# Nanobody variants against Azotobacter vinelandii rubredoxin

A tryptophan on a strand, right beside the cysteines, is the most distinctive residue of this site on rubredoxin, a small iron-binding protein from Azotobacter vinelandii.

Target sequence: MSARFEGSYLGDATRLADDAVLECKICWQRYDPAEGDPVWQIPPGTPFAALPAHWRCPRCDGDREQFMVVDG

Starting nanobody (VHH): EVQLVESGGGLVQAGGSLRLSCAASGFTDDDYDFGWYRQAPGKQRVVVASILDGDITNYPDSVKGRFTISRDNAKNTVYLQMNSLKPEDTAVYYCAKRDFYGFRAYHHWGQGTQVTVSS

Predicted structure:
């Protein structure tokens, strides 16, 4: 893992907008609240901060802390 | 300014191979991430390969085993080797550089190169 960056949201999920889209640092898989996550049966409309504590990237199994807010 | 220029696209028969290149310039960072995305008509742009610092690579299942991303840091060039091509691989392929500012990710995009796979 070459991404020696700090956590994508400072480790404080309460700073995330409910509609924020995030991307896994490892595999570039996105989490878009408007789509949810069918693999984990997360319904559309679920903010990233509301995901189960044990949720992991559905493609690469990376931790929640590997996700970064996507701008632009 | 970051510039990414894709090349190597074209028309190829199903089962064939293509190698895409992405020439990157306009940045001073030593550690950076690249990816290849594709966008078929009427569809969202989706990632098909990523390469992180340390040459760690990831692929979605739809292309795993057929596509290989690599890079030559001395030339600032990223490659996508595409083998066993299928008609559903037809798309505009984009190179992307992912930068980080604080705790956010930003993508820089190339202009795209068309890949057409005939049956």
């Amino acid at each position: 893992m070459s991404a020696r960056f700090e956590g994508s949201y400072l480790g404080d999920a309460t700073r995330l907008a409910d509609d924020a889209v995030l991307e896994c640092k490892i595999c570039w898989q996105r989490y878009d609240p408007a789509e949810g996550d069918p693999v984990w049966q997360i319904p559309p409309g679920t903010p990233f901060a509301a995901l189960p504590a044990h949720w992991r990237c559905p493609r690469c199994d990376g931790d929640r802390e590997q996700f970064m807010v996507v701008d632009g | 300014e970051v510039q990414l220029v894709e090349s190597g696209g074209g028309l190829v028969q199903a089962g064939g191979s293509l190698r895409l290149s992405c020439a990157a310039s306009g940045f001073t960072d030593d550690d950076y991430d690249f990816g290849w995305y594709r966008q078929a008509p009427g569809k969202q742009r989706v990632v098909v390969a990523s390469i992180l610092d340390g040459d760690i690579t990831n692929y979605p299942d739809s292309v795993k085993g057929r596509f290989t991303i690599s890079r030559d840091n001395a030339k600032n060039t990223v490659y996508l080797q595409m083998n066993s091509l299928k008609p559903e691989d037809t798309a505009v392929y984009y190179c992307a550089k992912r930068d980080f500012y604080g705790f956010r990710a930003y993508h820089h995009w190339g202009q795209g190169t068309q890949v057409t796979v005939s049956s």

Every structure and outcome here was computed, and none was measured in a laboratory. Numbering runs sequentially along each chain, without an antibody scheme. All mutations were in the binder, and each variant was built on and compared with the incumbent, the best design up to that point.

## 1. R104→M

Introduced into the starting design, R104→M produced no net change in predicted binding. The start could not be placed reliably on the target, and exchanging this CDR3 arginine for an uncharged methionine left the placement uncertain. There were no dependable contacts to compare, and the start remained the incumbent.

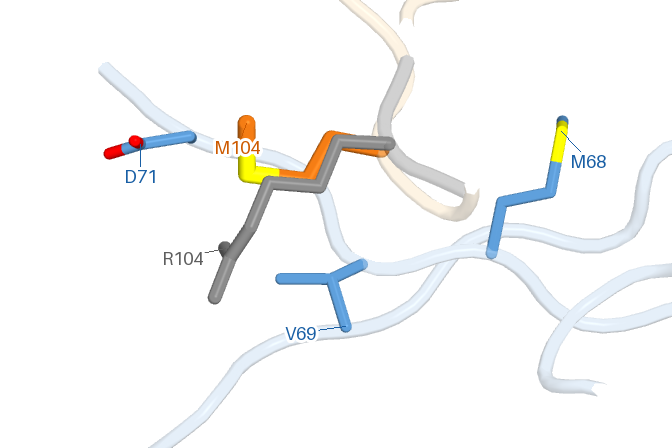
R104→M is shown with the old side chain in gray, the new one in orange and target residues M68, V69 and D71 in blue. Dashes in these pictures mark polar contacts in a single prediction; the text follows the consensus of the predictions, so the two can differ.

## 2. A105→V/Y106→R

The prediction for A105→V/Y106→R was affinity-enhancing. The nanobody now took a defined position, with CDR3 along a target strand. Binder V105 lay against target M68 and V70 and formed backbone hydrogen bonds with V69 and D71, while binder R106 made a salt bridge to target D71.

Valine favors an extended backbone and arginine complements a carboxylate, so either could have helped. Both were carried forward.

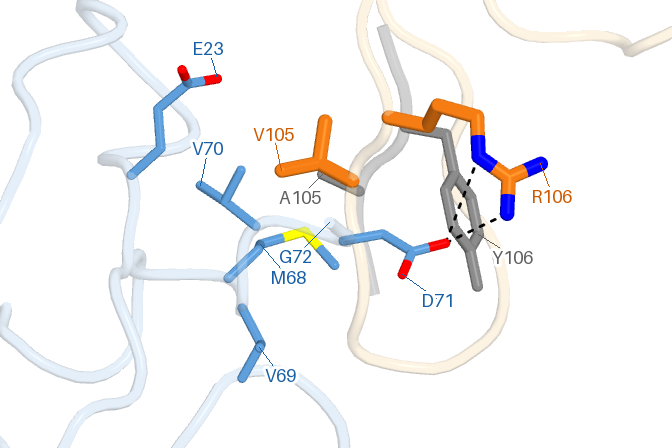
A105→V/Y106→R is shown with target E23 and the stretch from M68 to G72.

## 3. R98→A/F103→Y

When it came to R98→A/F103→Y, both in CDR3, predicted binding got worse. Binder R98 had formed a salt bridge with target E23, hydrogen-bonded to the backbone of C24 and K25, and rested against K25 and W28. Alanine kept only the W28 contact.

Binder Y103 retained the backbone bond to target V69 but left L10 for contacts with G7, S8, Y9 and R15. Losing the arginine's polar network was a likely cost, although the tyrosine's share was not isolated. Neither was kept.

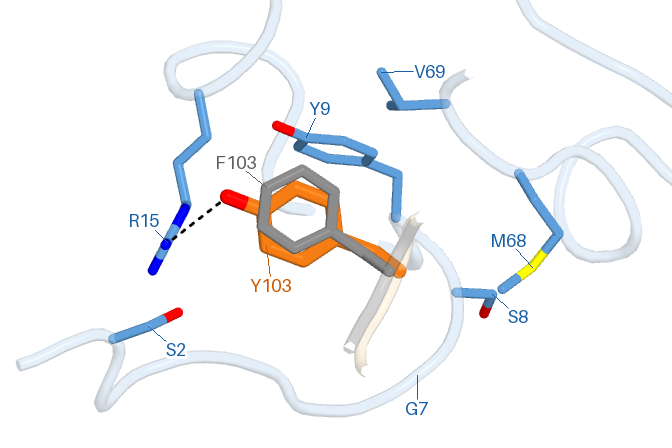
F103→Y is shown with target residues including G7, S8, Y9, R15 and V69.

## 4. N58→G/V105→L

The model estimated that N58→G/V105→L did not appreciably change binding. In CDR2, glycine gave up the asparagine's hydrogen bond to the target I26 backbone and its contact with C27. Binder L105 preserved the valine's interactions and also reached target E23.

Elsewhere, CDR1 picked up target M1 and R4, while binder P60 lost target R59 and binder F103 lost its backbone bond to target V69. Gains and losses may have cancelled, and the incumbent stayed.

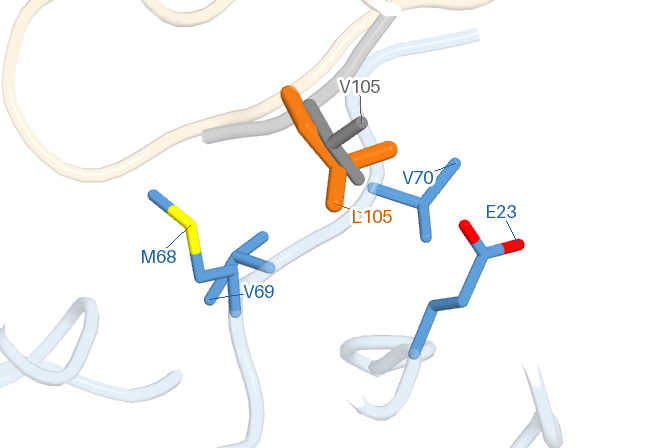
V105→L is shown beside target E23, M68, V69 and V70.

## 5. F34→M

Placed in the incumbent, F34→M made no net difference to modelled binding. Either side chain at this CDR1 position only grazed target W28, which may explain why one hydrophobic residue could stand in for the other. Some contacts shifted elsewhere, and the mutation was not retained.

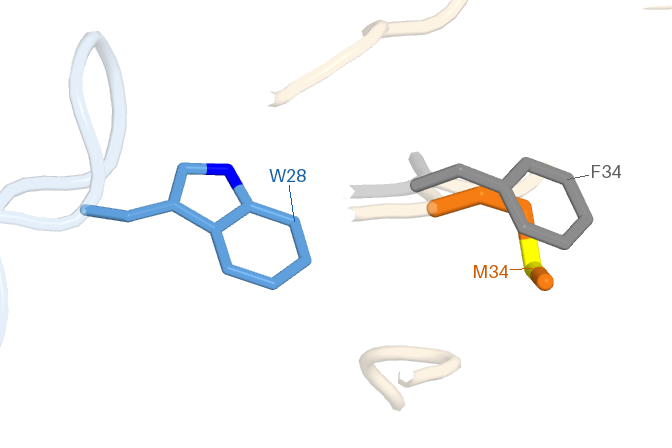
F34→M is shown with target W28.

## 6. F103→E/R104→N

F103→E/R104→N was annotated as reducing predicted affinity. Binder F103 had nestled against target L10 and V69 and bonded to the V69 backbone, whereas glutamate touched only G7. Binder N104 kept the arginine's contacts with target V69 and D71. This pointed to a charge being poorly suited to the hydrophobic patch at position 103, though the pair was not separated. Both were dropped.

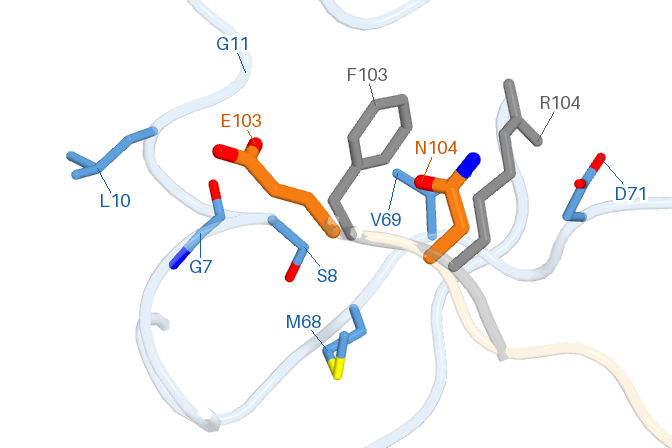
F103→E/R104→N is shown with target residues including G7, L10, V69 and D71.

## 7. F34→T/H107→W

With F34→T/H107→W, predicted binding got far worse, and the complex no longer had a reliable arrangement. In CDR3, binder H107 had hydrogen-bonded to target E23 and leaned on W28. A bulkier tryptophan may not have fitted there, or threonine at binder position 34 may have weakened the hydrophobic support beneath the loops. No contacts were available to distinguish these explanations, and the incumbent stood.

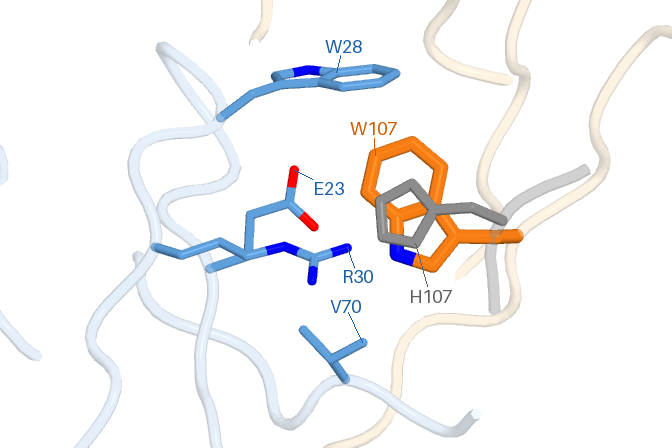
H107→W is shown with target E23, W28, R30 and V70.

## 8. F103→V/V105→Y

The model estimated that F103→V/V105→Y diminished binding. Binder Y105 held all the valine's contacts and added target K25. Binder V103, however, moved to target S8, giving up both L10 and V69. The short, branched side chain probably could not span that patch, although a cost from the tyrosine could not be excluded. The pair was set aside.

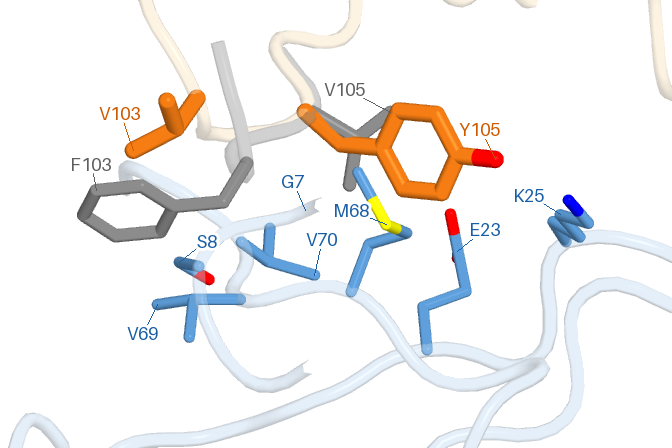
F103→V/V105→Y is shown with target residues including S8, K25, M68, V69 and V70.

## 9. F100→I/R104→I

Introduced into the incumbent, F100→I/R104→I produced a gain in predicted binding. Binder I100 kept target M68 but lost K25, and binder I104 kept target D71 but lost V69. Nearby, binder R98 gained a contact with target M68.

These contacts did not readily explain the gain. Branched isoleucines may have steadied the CDR3 backbone, but neither could be credited alone. Both entered the incumbent.

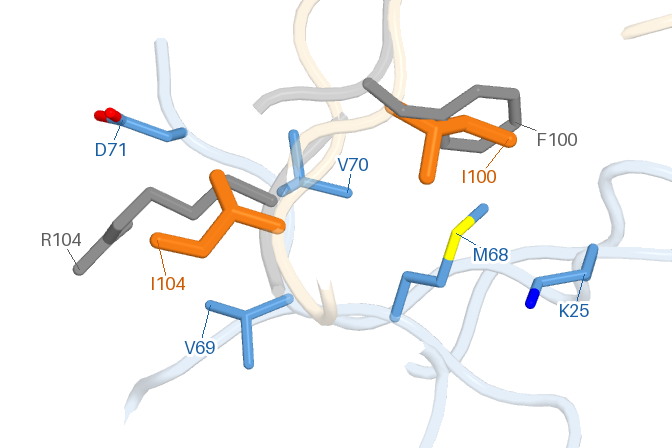
F100→I/R104→I is shown with target K25, M68, V69, V70 and D71.

## 10. L52→Q

The computed verdict on L52→Q was affinity-enhancing. This CDR2 leucine had made nonpolar contacts with target I26 and W28. Glutamine instead hydrogen-bonded to W28 and to the K25 backbone, while binder N58 stopped packing against target I26. The amide apparently satisfied polar groups around the tryptophan that leucine could only cover. This single mutation was carried forward.

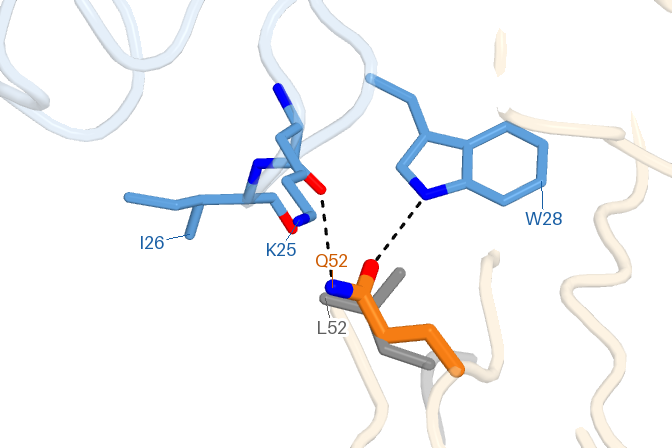
L52→Q is shown beside target K25, I26 and W28.

## 11. S50→I

As for S50→I, modelled binding got worse. The CDR2 serine had touched target W28, and isoleucine reached C27 as well. Despite new contacts elsewhere, binder Q52 lost its hydrogen bond to target W28, and binder N58 and R98 lost their packing with target C27 and M68, respectively. The larger side chain seemed to crowd its neighbors, and serine stayed.

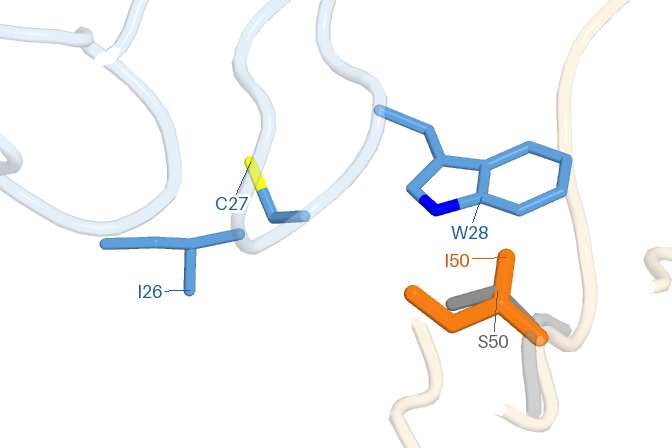
S50→I is shown beside target I26, C27 and W28.

## 12. I100→F/F103→G

By the model's estimate, I100→F/F103→G greatly diminished binding. The restored binder F100 regained target K25, but G103 lost target Y9, L10 and the V69 backbone bond, bonding to S8 instead. Binder Q52 also lost its bond to target W28, and binder V105 its contact with target V70.

An earlier incumbent had accommodated F100, so glycine's flexibility and lack of a side chain were the likelier main cause, though the reversion may have contributed. Neither was kept.

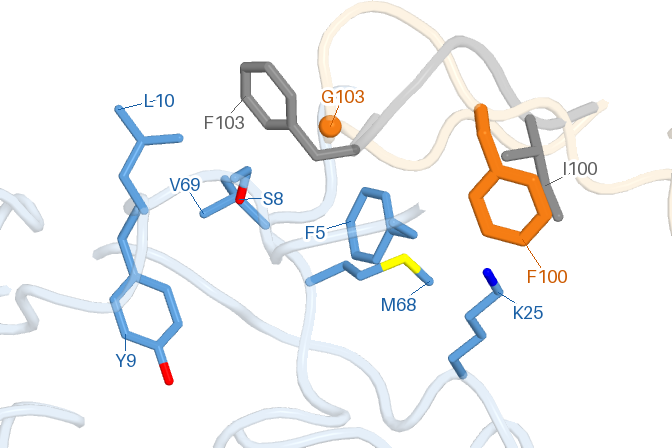
I100→F/F103→G is shown with target residues including S8, Y9, L10, K25, M68 and V69.

## 13. Y59→E

Added to the incumbent, Y59→E produced no net change in expected binding. The CDR2 tyrosine had only brushed target R59, and glutamate did the same, forming no salt bridge despite its opposite charge. The position appeared too peripheral for that pairing to matter, and tyrosine was retained.

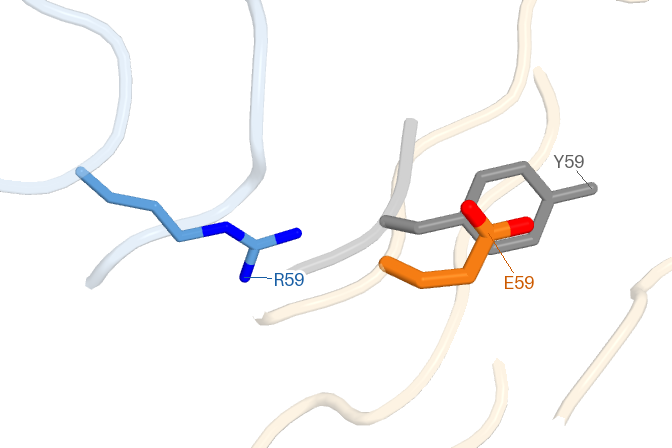
Binder mutation Y59→E is shown with target R59.

## 14. F103→L

The prediction for F103→L was affinity-neutral. Like phenylalanine, leucine sat against target Y9 and L10 and preserved the backbone hydrogen bond to V69. This suggested that the position needed hydrophobic bulk with enough reach, and that an aromatic ring was optional. The incumbent kept F103.

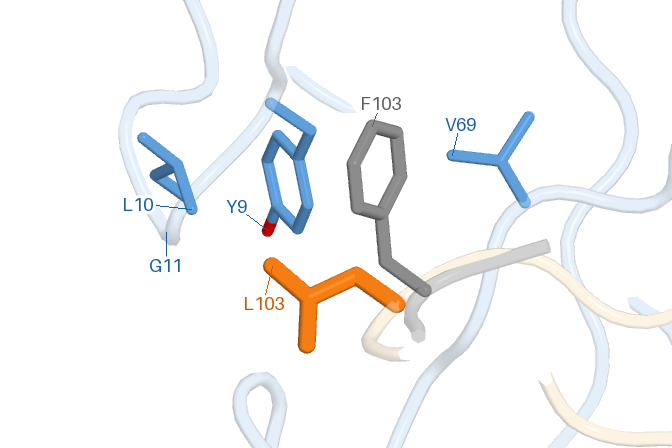
F103→L is shown with target Y9, L10, G11 and V69.

## 15. R98→F/R106→Y

When it came to R98→F/R106→Y, predicted binding got much worse, and the nanobody could no longer be positioned with confidence. The aromatic replacements could not reproduce the salt bridges from binder R98 to target E23 and from binder R106 to target D71. Nor could phenylalanine's side chain hydrogen-bond to the target backbone at C24 and K25. Losing these polar anchors probably explained the decline, though their separate shares were unknown. Both arginines stayed.

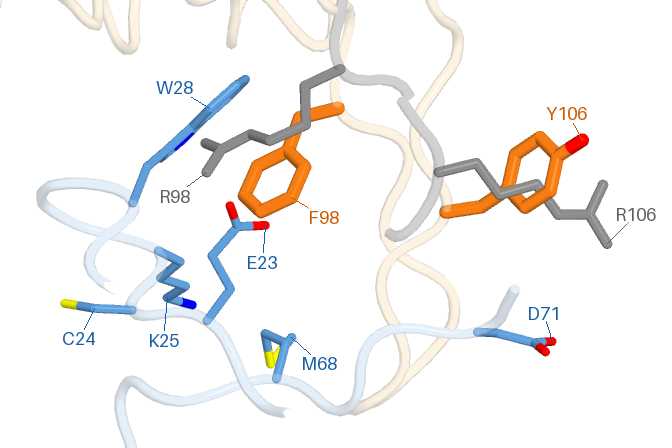
R98→F/R106→Y is shown with target E23, C24, K25, W28, M68 and D71.

## The best design and what this target favored

Variant 10 was the best overall, carrying L52→Q/F100→I/R104→I/A105→V/Y106→R. Its predicted binding was far better than that of the start, and its interface was modelled with moderate confidence.

Final sequence: EVQLVESGGGLVQAGGSLRLSCAASGFTDDDYDFGWYRQAPGKQRVVVASIQDGDITNYPDSVKGRFTISRDNAKNTVYLQMNSLKPEDTAVYYCAKRDIYGFIVRHHWGQGTQVTVSS

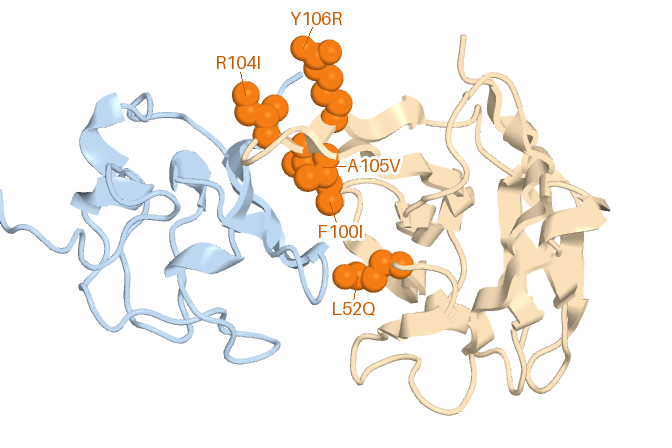
The whole final complex is shown with the target in pale blue, the binder in pale orange and the side chains that differ from the start as orange spheres.

The predictions favored a CDR3 that paired its backbone with target V69 and D71 and placed arginines at binder positions 98 and 106, facing target E23 and D71. Between them, hydrophobic residues fared best: phenylalanine or leucine at 103 against target Y9 and L10, and valine, or possibly leucine, at 105 against target M68 and V70. Isoleucines at binder positions 100 and 104 were favored together, and binder H107 supplied a further hydrogen bond to target E23.

Around target W28, the predictions favored a small serine at binder position 50 and a hydrogen-bonding glutamine at 52, with binder D33, Y37 and V47 completing the packing. Methionine at binder position 34 and glutamate at 59 were tolerated without benefit.

The predictions argued directly against the added bulk of isoleucine at binder position 50. On the less certain evidence of paired mutations, they also favored avoiding replacement of either anchoring arginine, short or charged residues at 103, and threonine at 34 combined with tryptophan at 107.